# Editing a nanobody against PatD

The target is the heterocyst frequency control protein PatD from Cyanobacteriota.

Target sequence: MLSNDRQQRYRELREQLEELRHQGEGDSLEIATLKTGVDRAQQFLQSQVLPVSISGLNSAEESRTQSYHTELHKQLRLLATDVLFLGSARQASTRQQRQAQIRDRLTTLLRYCDILLEEDSRPAE

Starting nanobody, numbered sequentially along the chain: QVQLQESGGGLVQAGGSLRLSCAASGNTSDIIVMGWYRQAPGKEREFVAGIDIEGSTYYADSVKGRFTISRDNAKNTVYLQMNSLKPEDTAVYYCAVLYFLLGGSTGYEFYWGQGTQVTVSS

Co-folded model of the target and the binder:
């Protein structure tokens, strides 16, 4: 296995994102709880995922992995802004729309984690 | 490090239109959202409209359907088209950018312009 350590970090990120998805469901979500969870996921990505070596991947695999890392970083920053703007919504319909956006972005983030886990489990060529 | 230049404010009669613009310069690569806040006398600064780096737009409920935010990516400039203006839209309008701090910080900061006065007369 090229990166058992990298797989574990993707799984840990995925678990944090799954917890955020659950926290973002329902009628009585707390914005402060979402913000704390998003901040934690951002810190984990930056300190535990992005610095891990991708050595042992060929050039094409390395380029794809780096693109997903860049996209994860961007989407987590946008998720933080989604939570910020949820707090400015005064009407229930506006809050529901912004909550749906958060759910959609988390679904995308989870999909990227799944792609990275699939790519990372393939034998190096 | 970000510098914001607003323009387009002024005096207009109710039902009229104005277009605000805000150009960002300097360290713009980490800007995530550009937008507008406003502050009427004796009131707190409130969100008006924003546009993020993916082009998604956000509006305060009080301006939906009347105001439109847009961005020119090549110029790092956002515009606020304000139609069907009402006296209650009278305020100082501030350009705002949301900027993520790099280097391990978990927060982000707002950077503000100096503001432009919009006055809507009845």
């Amino acid at each position: 296995m090229l990166s058992n350590d990298r797989q574990q970090r993707y799984r840990e990120l995925r678990e944090q994102l799954e917890e955020l998805r659950h926290q973002g469901e329902g009628d009585s979500l707390e914005i402060a709880t979402l913000k704390t969870g998003v901040d934690r996921a951002q810190q984990f990505l930056q300190s535990q995922v992005l610095p891990v070596s991708i050595s042992g991947l060929n050039s094409a695999e390395e380029s794809r992995t780096q693109s997903y890392h860049t996209e994860l970083h961007k989407q987590l920053r946008l998720l933080a802004t989604d939570v910020l703007f949820l707090g400015s919504a005064r009407q229930a319909s506006t809050r529901q729309q912004r909550q749906a956006q958060i759910r959609d972005r988390l679904t995308t983030l989870l999909r990227y984690c799944d792609i990275l886990l699939e790519e990372d489990s393939r034998p190096a060529e | 490090q970000v510098q914001l230049q607003e323009s387009g404010g002024g005096l207009v009669q109710a039902g009229g239109s104005l277009r605000l613009s805000c150009a960002a310069s300097g360290n713009t690569s980490d800007i995530i959202v550009m937008g507008w806040y406003r502050q009427a006398p004796g009131k707190e600064r409130e969100f008006v409209a924003g546009i993020d780096i993916e082009g998604s737009t956000y509006y305060a409920d009080s301006v939906k359907g009347r105001f439109t935010i847009s961005r020119d990516n090549a110029k790092n400039t956002v515009y606020l088209q304000m139609n069907s203006l009402k006296p209650e839209d009278t305020a100082v309008y501030y350009c705002a950018v949301l900027y993520f701090l790099l280097g391990g910080s978990t927060g982000y900061e707002f950077y503000w312009g100096q503001g432009t006065q919009v006055t809507v007369s009845s």

All structures and binding outcomes here are predicted, not measured.

## Design 1: Y58S

The binder's Y58, in CDR2, rests against target F85 and Q101 and hydrogen-bonds to Q101. Taken on its own, Y58S is predicted to strongly disfavor binding.

The variant has no reliable placement on the target. Serine keeps a hydroxyl but gives up the ring, so lost packing is the likely cause. The starting nanobody remains the working design.

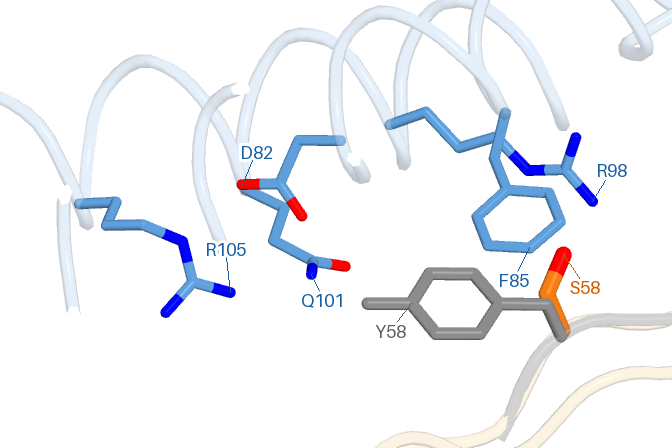
Y58S laid onto the earlier pose, with the old side chain gray, the new one orange, and target residues including F85, R98 and Q101 blue. The close-ups each come from a single predicted structure, whose polar contacts are dashed; some don't hold up in repeat predictions, and the text doesn't count them.

## Design 2: Y59E and T106H

The binder's Y59, in CDR2, hydrogen-bonds through its backbone to target R98, and T106, in CDR3, touches target D39. In the Y59E/T106H variant, the binder's predicted hold on the target is essentially unchanged.

E59 keeps the bond, which needs no particular side chain, while H106 makes no lasting contact. This suggests that the D39 contact is worth little. Neither edit is kept.

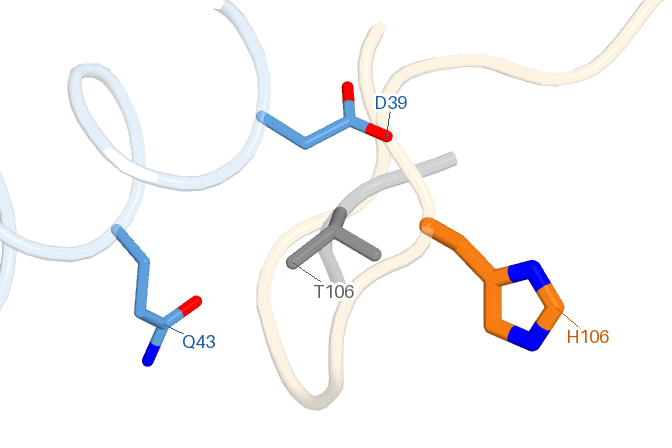
T106H beside target D39 and Q43.

## Design 3: I32V, E54V and F100L

The binder's I32, in CDR1, lies against target R77 and T81, and F100, in CDR3, against target R77 and A80. E54, in CDR2, forms salt bridges with target K74 and R105, hydrogen-bonds to Q75 and touches L78, though it sits near the like-charged E71. Where I32V, E54V and F100L are made, predicted affinity falls sharply.

No dependable complex emerges. Valine cannot replace the salt bridges, and the other edits shrink the side chains around R77, but their shares of the loss cannot be separated. All three are dropped.

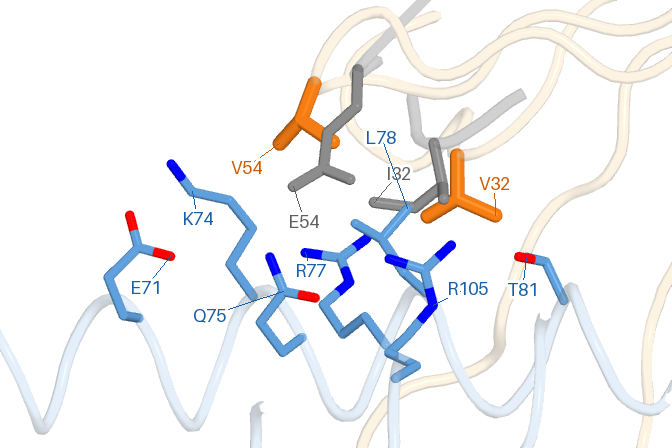
E54V and I32V among target K74, Q75, R77, T81 and R105.

## Design 4: V33A and T106V

The binder's V33, in CDR1, sits against target T81 and F85, while T106 meets target D39. Carrying V33A and T106V, the modelled complex appears more stable than that of the working design.

A33 only grazes F85, and V106 now lies against target Q42 and Q43. Binder F47 also gains contact with target S88, and binder Y108 with target A80. The smaller alanine may let the surfaces settle together, or valine may suit the glutamines' methylene groups. Both edits enter the working design.

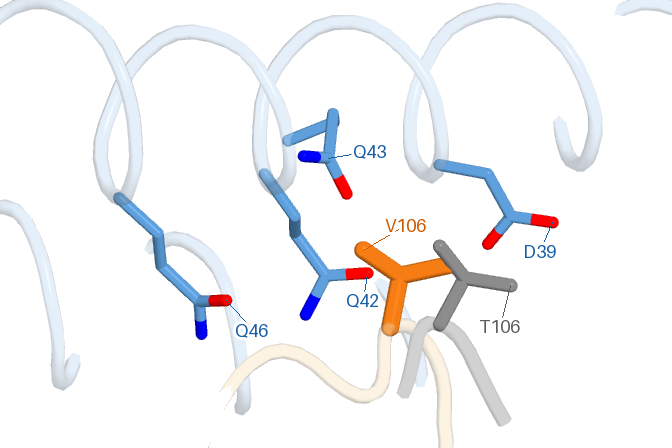
T106V with target D39, Q42, Q43 and Q46.

## Design 5: I53F

The binder's I53, in CDR2, leans on target K74. With I53F, the binder is predicted to grip the target far worse.

The variant finds no convincing position. A rigid ring may be too bulky beside K74, which also pairs with binder E54. The working design keeps I53.

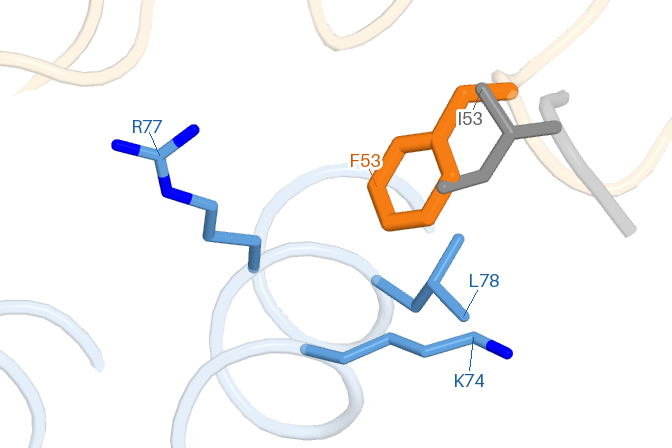
I53F near target K74, R77 and L78.

## Design 6: I53V and Y58F

Binder I53 touches target K74, while binder Y58 now rests against target F85, R98 and Q101 and hydrogen-bonds to Q101. Taken together, I53V and Y58F appear roughly binding-neutral in the prediction.

V53 only brushes target K74 and L78, and binder I32 loses target T81. F58 keeps F85 and R98 but lets go of Q101. Set beside Y58S, this suggests that the ring matters more than the hydroxyl. The working design stays as it is.

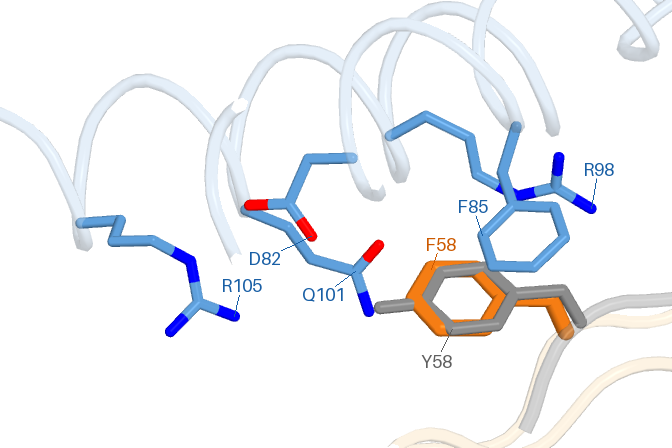
Y58F with target D82, F85, R98 and Q101.

## Design 7: Y59W and G104H

Binder Y59 makes its backbone bond to target R98, and G104, in CDR3, skims target Q43 and Q46. In the Y59W/G104H variant, the binder's computed hold is much weaker.

W59 keeps the bond, H104 lightly touches target D39 and Q43, and binder F100 gains target Q46. However, binder I32 loses target L78 and T81, and binder Y58 loses R98. One or both larger side chains may disturb the fit elsewhere, and neither is kept.

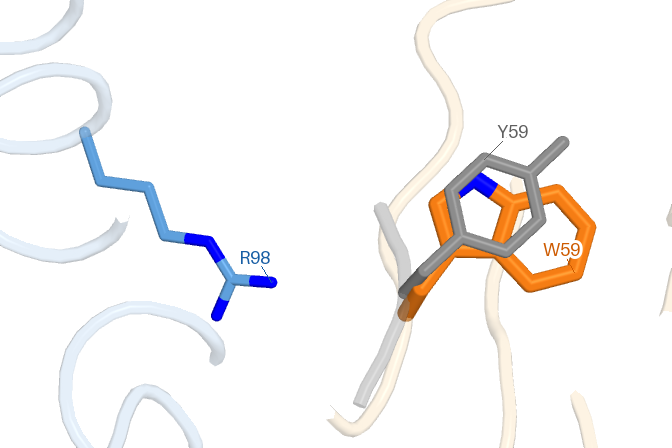
Y59W beside target R98.

## Design 8: Y58K

The ring of binder Y58 lies against target F85, R98 and Q101. Where Y58K is made, the binder's expected affinity drops steeply.

No trustworthy pose results. Lysine lacks a flat face for F85 and would bring positive charge near R98. Since serine also fares badly and phenylalanine seems tolerated, the missing ring is the simplest explanation. Y58 stays.

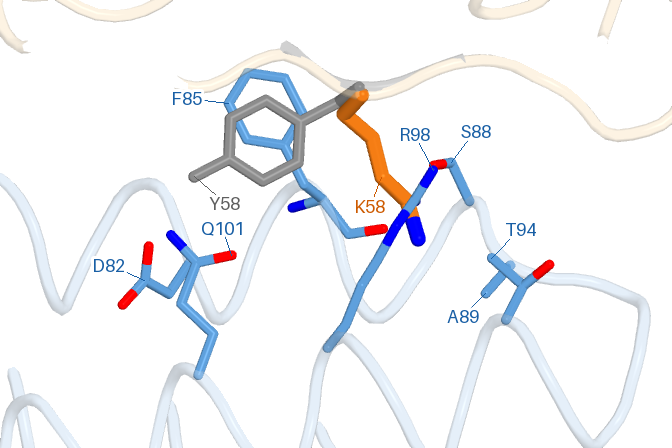
Y58K laid onto the earlier pose, among target D82, F85, R98 and Q101.

## Design 9: Y59I

Binder Y59 engages the target only through its backbone bond to R98. Carrying Y59I, the predicted complex appears more stable than the working design's.

I59 makes the same bond, while binder D30 loses its backbone bond to target R77. These contacts do not explain the gain. Y59I joins V33A and T106V in the working design.

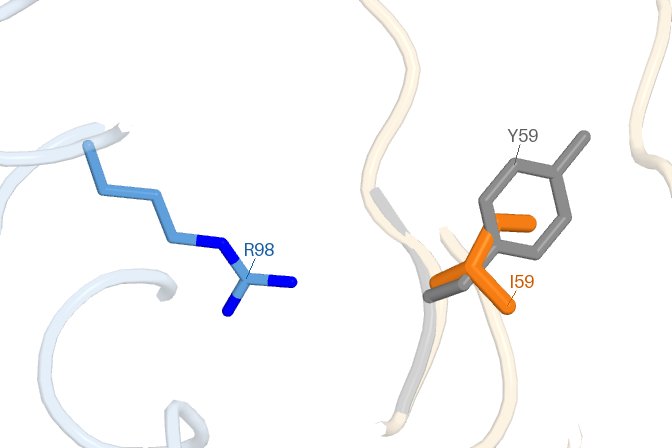
Y59I beside target R98.

## Design 10: E54H, F100L and V106R

Binder E54 pairs with target K74 and R105 and hydrogen-bonds to Q75. In CDR3, F100 touches target R77, and V106 touches target Q42 and Q43. With E54H, F100L and V106R, the binder is expected to grip the target much worse.

Its position becomes uncertain. Removing an acid and adding arginine probably suits this lysine- and arginine-rich surface poorly. As in design 3, though, E54 and F100 change together, so neither can be singled out. The edits are discarded.

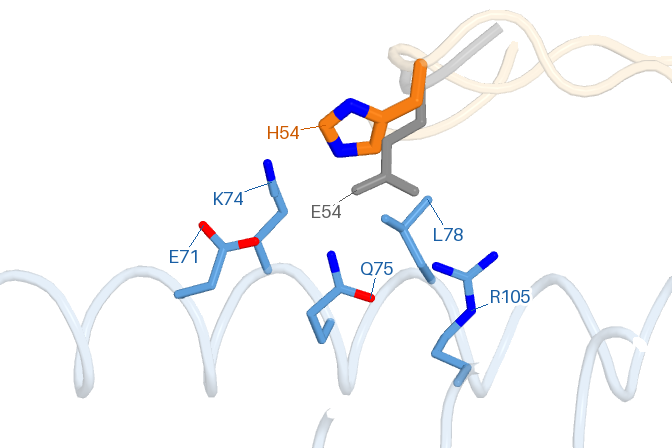
E54H laid onto the earlier pose, with target E71, K74, Q75 and R105.

## Design 11: I32D, I59W and L98D

Binder I32 covers target R77, L78 and T81, and binder I59 bonds through its backbone to target R98. The binder's own L98, in CDR3, meets target T81 and L84. Taken together, I32D, I59W and L98D are predicted to heavily disfavor binding.

No well-defined complex is found. Burying two carboxylates where hydrophobic side chains sat is probably costly, and W59 may contribute too. None is carried forward.

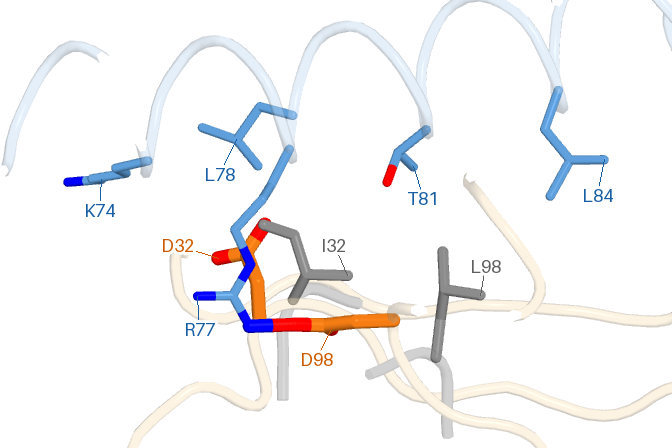
I32D and L98D facing target R77, L78, T81 and L84.

## Design 12: I53F

With Y59I in place, binder I53 contacts both K74 and L78 of the target. In the I53F variant, the binder's modelled hold is far weaker.

F53 touches the same two residues, so the contacts alone do not account for the loss, although a poorer shape match is possible. Isoleucine is retained.

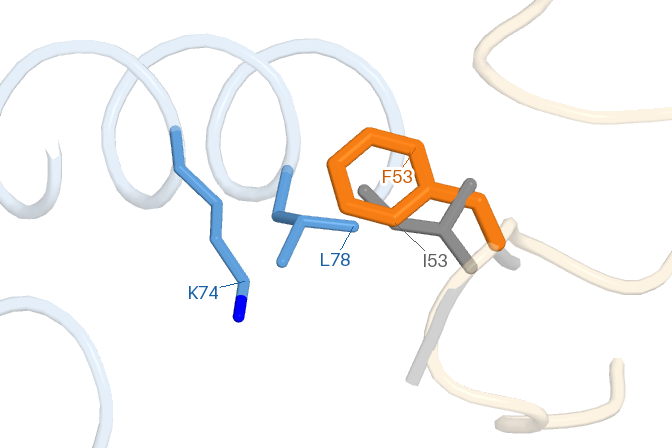
I53F against target K74 and L78.

## Design 13: L98F, L102Y and Y108N

In the binder's CDR3, L98 touches target T81 and L84, L102 has no consistent partner, and Y108 touches target A80 and L84. Where L98F, L102Y and Y108N are made, predicted affinity climbs.

F98 lies against target L84 and F85, Y102 grazes target Q46, and N108 makes no lasting contact. Backbone hydrogen bonds form from binder D30 and Y99 to target R77, and from binder F100 to target Q42. Meanwhile, binder I32 loses T81 and V106 loses target Q43.

The new ring may suit the hydrophobic L84/F85 patch and help the loop settle, but no edit is tested alone. All three enter the working design.

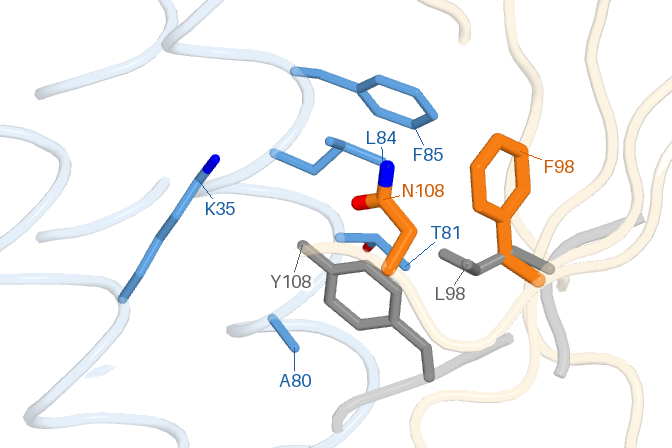
L98F and Y108N with target A80, T81, L84 and F85.

## Design 14: I53F, I59Y and S105G

Binder I53 rests on target K74, I59 holds its backbone bond to target R98, and S105, in CDR3, has no regular contact. Carrying I53F, I59Y and S105G, the computed complex appears much less stable than the working design's.

The binder shifts, with F53 against target K74, R77 and L78. Y59 only brushes R98, and G105 skims target Q43. Contacts form with target T81 and F85, but binder D30 loses its bond to R77, and I32 leaves R77 and L78. The ring may be displacing CDR1. The edits are set aside.

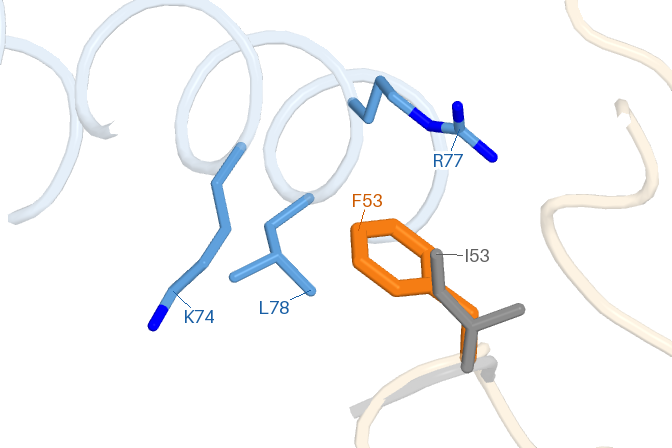
I53F near target K74, R77 and L78, with the old binder laid onto the new pose.

## Design 15: I53F

Here binder I53, which touches target K74, is the only residue changed. With I53F, the binder is predicted to grip the target far worse.

The pose shifts as F53 settles on target R77 and L78. Despite new contacts with target T81 and F85, binder D30 loses its R77 bond, and binder I32 and D52 lose L78. I53F alone is thus enough for a large predicted loss, probably by crowding its neighbors. It is not kept.

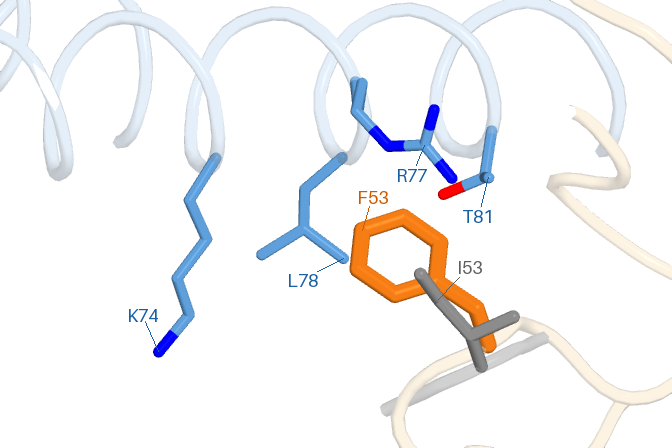
I53F with target K74, R77, L78 and T81, the old binder laid onto the new pose.

## The final design and what PatD wants

Design 13 is the best overall. It carries V33A, Y59I, L98F, L102Y, T106V and Y108N, and is predicted to bind far better than the start, with a confidently modelled interface.

Final sequence: QVQLQESGGGLVQAGGSLRLSCAASGNTSDIIAMGWYRQAPGKEREFVAGIDIEGSTYIADSVKGRFTISRDNAKNTVYLQMNSLKPEDTAVYYCAVFYFLYGGSVGNEFYWGQGTQVTVSS

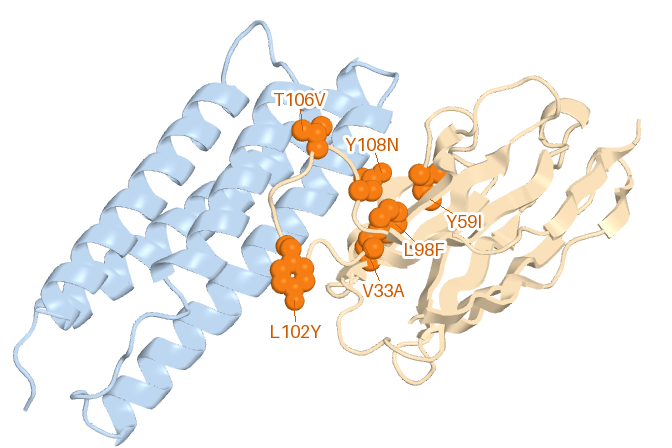
The final complex, with the target pale blue, the binder pale orange and side chains that differ from the start as orange spheres.

The predictions favor a binder that covers the target's helical face from K74 to F85. In CDR2, they favor an aromatic ring at 58 against target F85, a compact aliphatic residue at 53 beside target K74, and isoleucine over tyrosine at 59. Glutamate at 54, pairing with target K74 and R105, looks worth keeping, as do hydrophobic side chains at binder positions 32, 98 and 100, though that evidence comes from combined edits.

Binder A33 and V106 are favored as a pair, and F98, Y102 and N108 as a group. The framework's F47, D61 and K64 contact the target between F85 and T94, but no edit tests them.

The predictions argue most clearly against phenylalanine at binder position 53 and serine or lysine at 58. They also disfavor combinations that replace both E54 and F100, put aspartate at 32 and 98, or pair W59 with H104.